The target is an ANTAR domain-containing protein from an unclassified Streptomyces.

Target sequence: MSEDHDLVEKITALHEEVARLRLAVASDAVVDQAIGVVITLGTLRPEEGWEVLQAVARQTGTKLLDVADHLVRWAHSGWLPDTLEQALDAALTRDAR

Starting binder sequence: DDDDDDEKERRKKRDKNIRKIRKKVVKVIKSDDADEEEVEEALELILRYIKNTKDRRYKNILLGLALVVYNLSGGGGGTAKLLKKIKKLVT

This is the structural model for those sequences.
């Protein structure tokens, strides 16, 4: 009856809390956020996620901070440049071995 | 006093919790029929861990996990594309 209404309100409140936390921990934390995104992709420990980010930066000639920014934006927007996506896929496949 | 081991125990707990939360997130990602209640439960759990820690790095890693779930619940606007790519990479 009103339980569906409560669930929608709860999810909305959780979304606002996520948005608020993102604003509070802006640019200097983006690498650690990108680690959180990457470790879901390959059953990785945070240290391994860090190594994947470094590998992508080296393979594409992109600054580590910019790689991390793209990955956090990808988790938010669903878009990632093809060159970064290809390097990410290669890095995750190499570490899986 | 032996309480210096408390910091080592807290690191072990954080690593264990990251693994536990990652498993929940991957389960939600792999489910084609994940209902909003499962998404809500995963988000609520992650935010609870964020609130219960003082470690800034751990908070930000947990926030990264929350962003994946947040996108799945439609908050990011690109849920279908991200879900397909994550499913390919996770499987």
């Amino acid at each position: 009856m009103s339980e569906d209404h409560d669930l929608v309100e709860k999810i909305t409140a959780l979304h606002e809390e996520v948005a608020r936390l993102r604003l509070a921990v802006a640019s200097d934390a983006v690498v650690d956020q990108a680690i959180g995104v990457v470790i879901t992709l390959g059953t990785l420990r945070p240290e391994e996620g860090w190594e994947v980010l470094q590998a992508v930066a080296r393979q594409t000639g992109t600054k580590l901070l910019d790689v991390a920014d793209h990955l956090v934006r990808w988790a938010h927007s669903g878009w990632l440049p093809d060159t970064l996506e290809q390097a990410l896929d290669a890095a995750l496949t190499r570490d899986a071995r | 006093d032996d309480d210096d081991d408390d910091e080592k125990e807290r690191r072990k707990k954080r690593d264990k919790n990251i693994r536990k939360i990652r498993k929940k997130v991957v389960k939600v990602i792999k489910s084609d029929d994940a209902d909003e209640e499962e998404v809500e439960e995963a988000l609520e759990l992650i935010l609870r861990y964020i609130k219960n820690t003082k470690d800034r790095r751990y908070k930000n890693i947990l926030l990264g996990l929350a962003l994946v779930v947040y996108n799945l619940s439609g908050g990011g606007g690109g849920t279908a594309k991200l879900l397909k790519k994550i499913k390919k990479l996770v499987t």

All structures and binding effects here are computed, so experiments might tell a different story.

What happens with tyrosine in place of Leu65 and valine in place of Leu67, both in the binder's third helix?

Prediction: The pair strongly destabilizes the modelled complex. Leu65 originally rests against target Gly36 and Ile39, and Leu67 against target Arg22, but the variant cannot be placed reliably. Tyrosine may be too bulky here, though this step cannot separate the substitutions. The starting design remains the baseline.

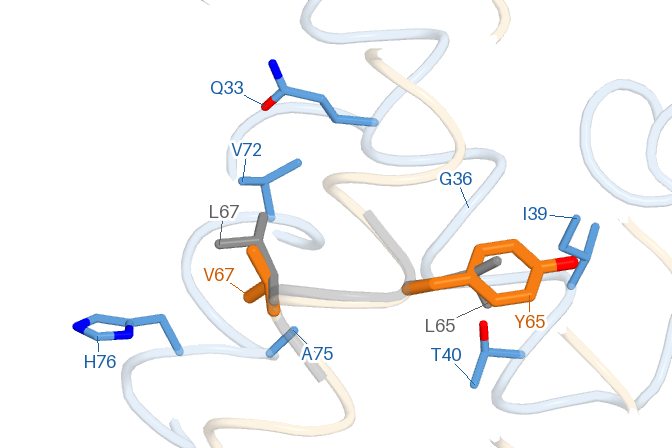
Tyrosine in place of Leu65 and valine in place of Leu67, with old side chains gray, new ones orange, and target residues, including Gly36 and Ile39, blue. These views use one predicted model apiece and draw its polar contacts as dashes; a bond that most other predictions lack is treated as absent in the text.

How does leucine fare in place of Ile86, in the binder's fourth helix?

Prediction: Modelled affinity hardly moves, and Ile86 stays. Both side chains meet target Leu41, which seems to accept either hydrophobic shape.

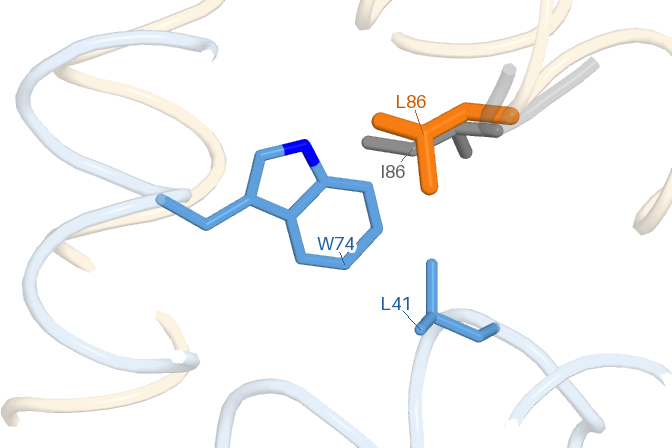
Leucine in place of Ile86, beside target Leu41 and Trp74.

What about isoleucine in place of the binder's Leu65?

Prediction: The modelled interaction gets stronger, and this becomes the baseline. Isoleucine keeps the contact with target Gly36 but gives up Ile39, and the binder shifts. Its Val68 reaches target Thr40 and its Lys87 hydrogen-bonds to target His76, while its Glu40 loses a salt bridge to target Lys10. Branching nearer the backbone may seat the helix better over the glycine.

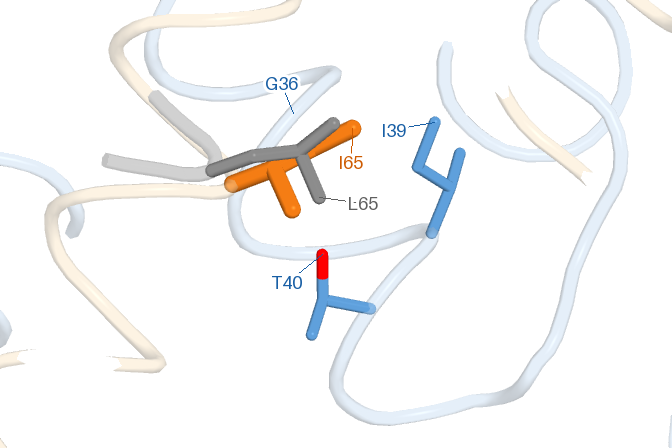
Isoleucine in place of Leu65, with target Gly36, Ile39 and Thr40.

What comes of phenylalanine in place of Arg22, in the binder's first helix, with lysine in place of Asn71, in its third?

Prediction: Computed affinity rises, and both substitutions are carried forward. Arg22 hydrogen-bonds to the backbone of target Thr43 and Leu44, whereas phenylalanine lies against Ile39, Thr40 and Thr43, whose methyl groups suit a nonpolar ring. Lysine gives up asparagine's hydrogen bond to the backbone of target Ala75, but its long chain spans Trp74, Ala75 and Gly78. Broader packing may explain the gain, though neither substitution can claim it alone.

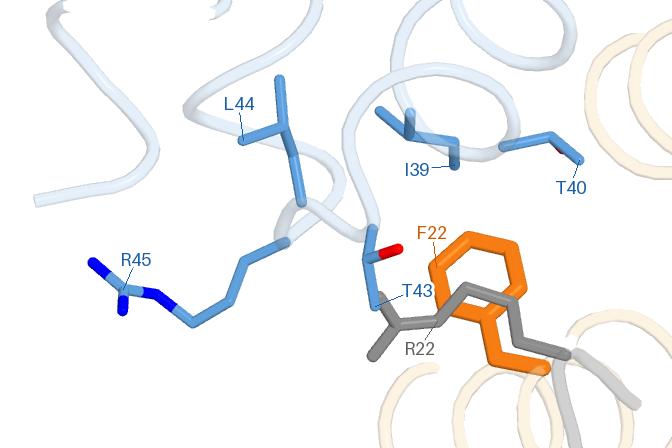
Phenylalanine in place of Arg22, near target Ile39, Thr40, Thr43 and Leu44.

How does the complex respond to serine in place of Gly64, in the binder's third helix?

Prediction: Modelled binding is essentially unchanged, so glycine stays. Glycine only grazes target Gln33, Gly36 and Val37; serine fits against them and hydrogen-bonds to the Gln33 backbone. Losses elsewhere, including the bond from binder Lys87 to target His76, may offset this.

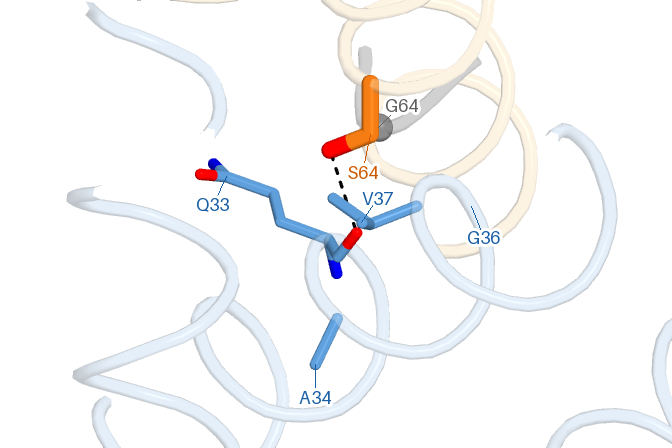
Serine in place of Gly64, facing target Gln33, Gly36 and Val37.

And leucine in place of Asn60, a turn earlier on that helix?

Prediction: This is a poorer predicted binder, and Asn60 stays. Either residue touches target Ala29, Asp32 and Gln33, but only asparagine hydrogen-bonds to Gln33. Leucine probably covers polar groups without offering them a partner.

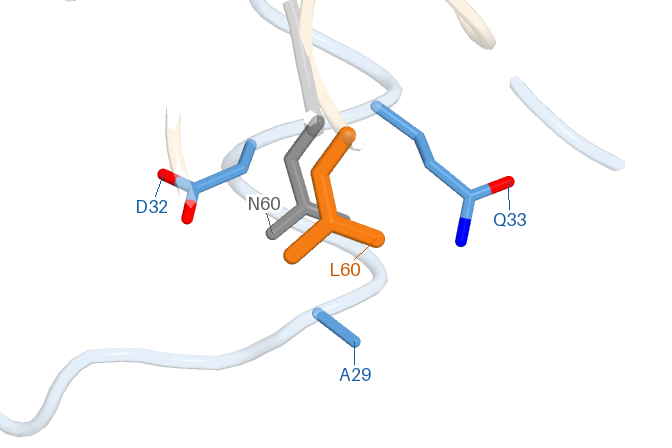
Leucine in place of Asn60, among target Ala29, Asp32 and Gln33.

What if the binder takes tyrosine in place of Ile18, in its first helix, and asparagine in place of Gly64?

Prediction: Computed affinity falls sharply, and the baseline stands. Beforehand, Ile18 just brushes target Pro46, and Gly64 faces the target helix around Gly36; afterwards, no dependable arrangement emerges. Asparagine may crowd the space between the helices, but tyrosine could also contribute.

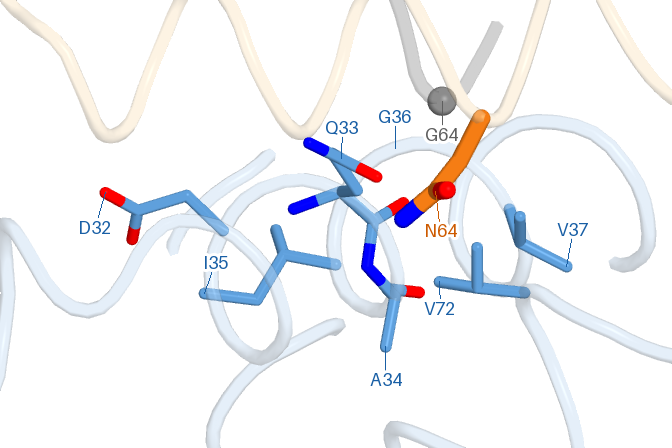
Asparagine in place of Gly64, with the variant laid onto the earlier pose near target Gln33, Gly36 and Val37.

What does alanine do in place of the binder's Leu67?

Prediction: Modelled affinity holds level, and leucine is retained. In the baseline, Leu67 now sits against target Val72 and Ala75, while alanine only skims Ala75 and His76. New contacts elsewhere, such as binder Ile18 and Ile65 with target Ile39, may compensate, or leucine's bulk may simply matter little.

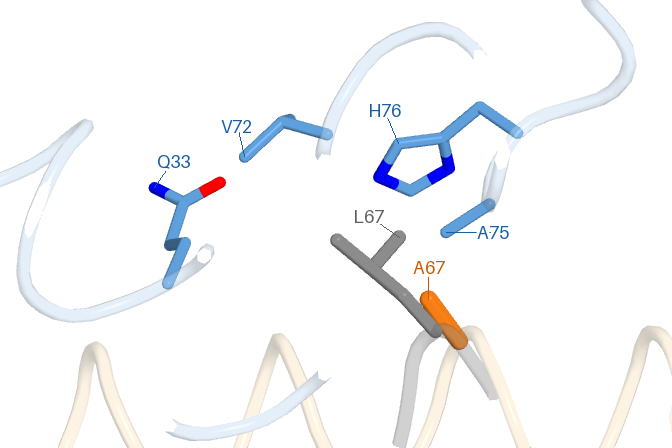
Alanine in place of Leu67, near target Val72, Ala75 and His76.

How about proline in place of Leu63, in the binder's third helix, and glutamate in place of Leu83, in its fourth?

Prediction: This step brings a large predicted loss, and neither substitution is kept. Leu63 contacts target Gln33 and Leu83 lightly meets target His76, but neither replacement holds a lasting contact. Binder Asn60 also loses its hydrogen bond to target Gln33. Proline may distort the helix, and glutamate may put charge in a nonpolar setting; their shares are unknown.

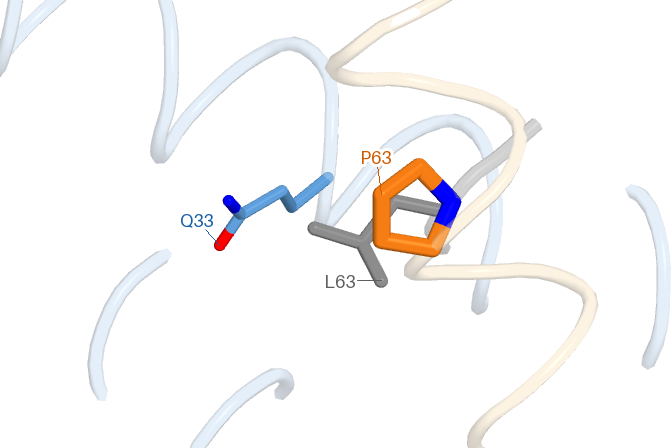
Proline in place of Leu63, beside target Gln33.

What follows from leucine in place of the binder's Phe22?

Prediction: The modelled interaction is about as strong, and Phe22 remains. Leucine keeps target Ile39 and Thr40 but lets go of Thr43, which binder Val26 picks up. An aromatic ring appears optional on this patch.

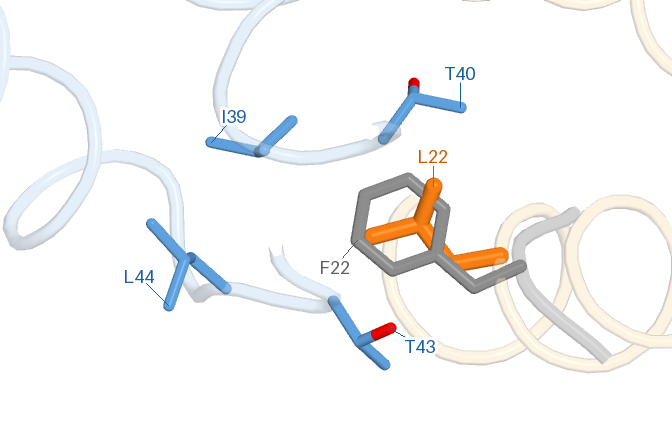
Leucine in place of Phe22, with target Ile39, Thr40 and Thr43.

How does threonine fare in place of the binder's Gly64?

Prediction: It is expected to destabilize the complex severely, so glycine stays. Where glycine lightly meets target Gln33, Gly36 and Val37, threonine leaves the binder without a trustworthy placement. Since serine is tolerated, the extra methyl group probably exceeds the room available.

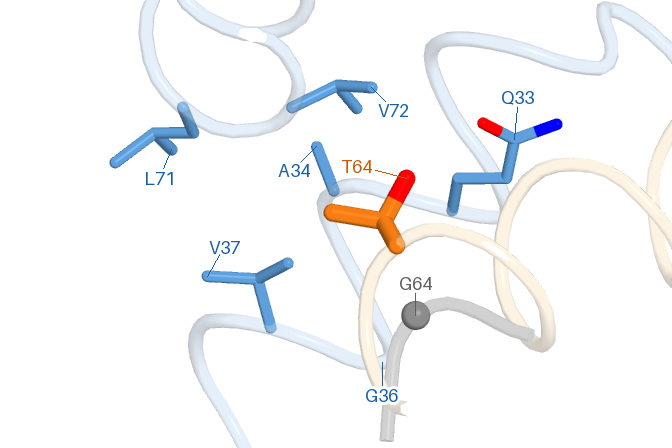
Threonine in place of Gly64, with the variant laid onto the earlier pose near target Gln33, Gly36 and Val37.

What happens when the binder has valine in place of Ile65 and proline in place of Lys71?

Prediction: The modelled interaction gets far weaker, and both are dropped. The binder shifts, with valine still on target Gly36, but proline trades lysine's reach across target Trp74, Ala75 and Gly78 for a faint touch on Ala75. Proline, lacking a backbone hydrogen-bond donor, may disturb the helix, though its effect is not isolated.

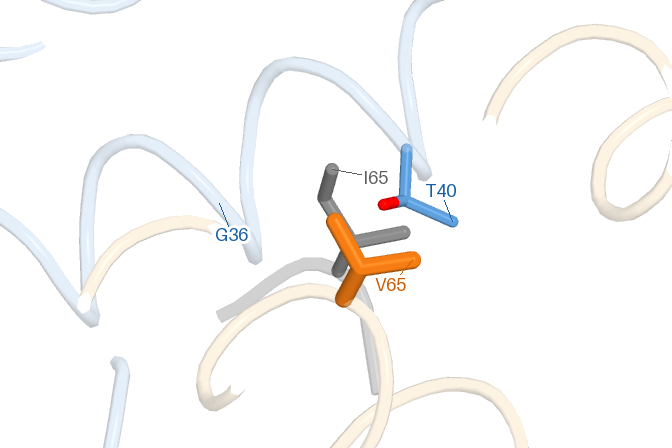
Valine in place of Ile65, with the old binder laid onto the new pose near target Gly36 and Thr40.

And glutamine in place of Val26, in the binder's first helix?

Prediction: The result is a better predicted binder and the new baseline. Valine grazes target Thr43, while glutamine has no consistent partner on the target. Binder Ile18 and Ile65 both gain contact with target Ile39, but they also do so with alanine at position 67, without benefit, so the contacts leave this gain largely unexplained.

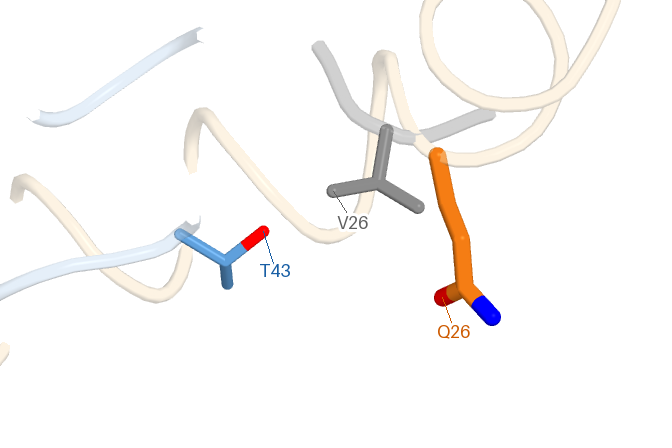
Glutamine in place of Val26, near target Thr43.

What does threonine do in place of the binder's Ile65?

Prediction: Modelled affinity falls, and isoleucine stays. Threonine exchanges contacts with target Gly36 and Ile39 for contact and a hydrogen bond with Thr40. Binder Ile18 also leaves target Ile39 and Pro46. The polar bond apparently cannot repay the lost nonpolar packing.

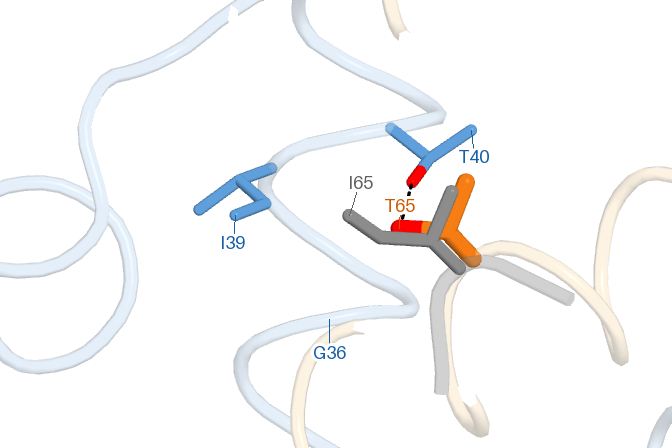
Threonine in place of Ile65, with target Gly36, Ile39 and Thr40.

What about phenylalanine in place of the binder's Leu63?

Prediction: This is a predicted loss, so Leu63 is kept. Both residues lean on target Gln33, and the contacts offer no clear cause. A rigid ring may fit less comfortably there.

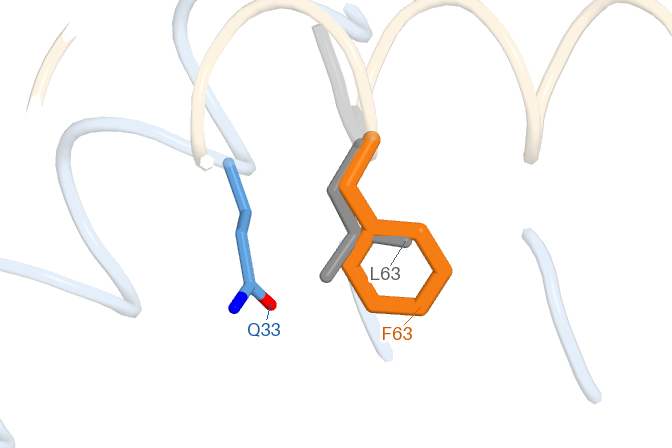
Phenylalanine in place of Leu63, beside target Gln33.

How does the complex respond to methionine in place of the binder's Phe22?

Prediction: Computed affinity is much the same, and the baseline holds. Like leucine, methionine retains target Ile39 and Thr40 but loses Thr43. Binder Gln26 now meets that residue and hydrogen-bonds to the backbone of target Thr40. The patch seems to accept several hydrophobic shapes.

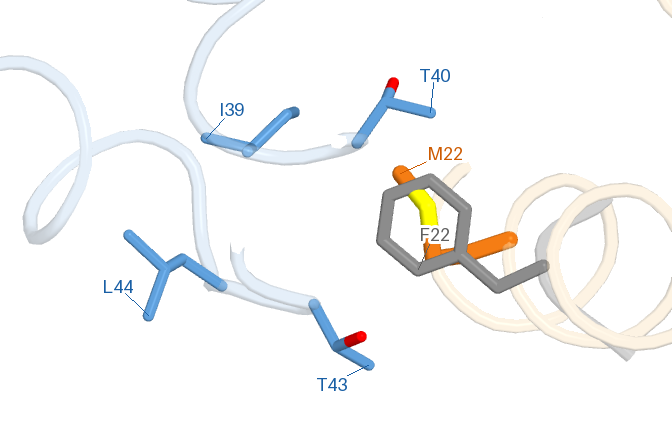
Methionine in place of Phe22, near target Ile39, Thr40 and Thr43.

What comes of arginine in place of the binder's Ile65?

Prediction: The modelled interaction gets weaker, and isoleucine remains. Arginine preserves contact with target Gly36 and Ile39 and adds a hydrogen bond to Thr40, yet binder Ile18 again loses target Ile39 and Pro46. A long, charged side chain may unsettle this nonpolar cluster.

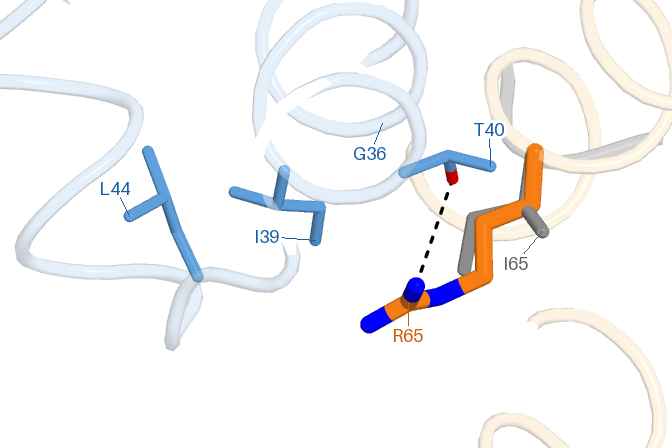
Arginine in place of Ile65, with target Gly36, Ile39, Thr40 and Leu44.

The best design carries Phe22, Gln26, Ile65 and Lys71. It is a far better predicted binder than the start, with a confidently modelled interface.

Its sequence: DDDDDDEKERRKKRDKNIRKIFKKVQKVIKSDDADEEEVEEALELILRYIKNTKDRRYKNILLGIALVVYKLSGGGGGTAKLLKKIKKLVT

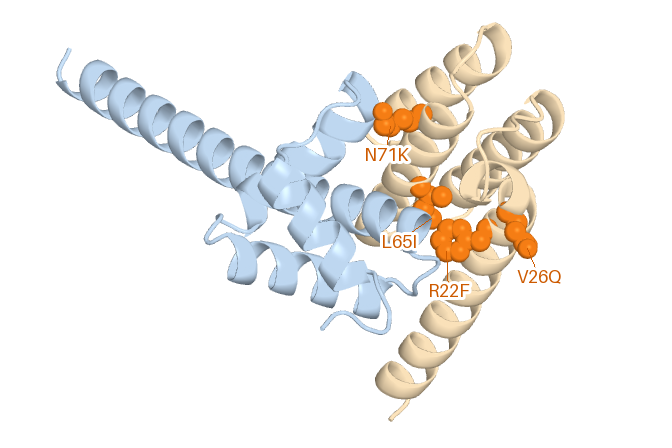
The whole final complex, with the target pale blue, the binder pale orange, and side chains that differ from the start as orange spheres.

What, then, does this target want? The predictions favor a binder whose third helix lies closely along the target from Ala29 to Thr40. On that binder helix, they favor a hydrogen-bonding asparagine at 60, leucine over phenylalanine at 63, glycine or serine at 64, and isoleucine at 65. Binder Ile61 and Val68 add nonpolar contacts, though neither is varied, and Lys71 reaches target Trp74 and Ala75, though its own contribution is unresolved.

On the binder's first helix, Ile18 and a hydrophobic residue at 22 cover the area around target Ile39, with phenylalanine, leucine and methionine serving similarly at 22. Glutamine is favored over valine at 26, for unclear reasons.

The predictions argue against exceeding serine's size at binder position 64, polar or charged side chains at 65, and probably proline in the third helix. An added hydrogen bond is no assurance of a predicted gain when neighboring packing is lost.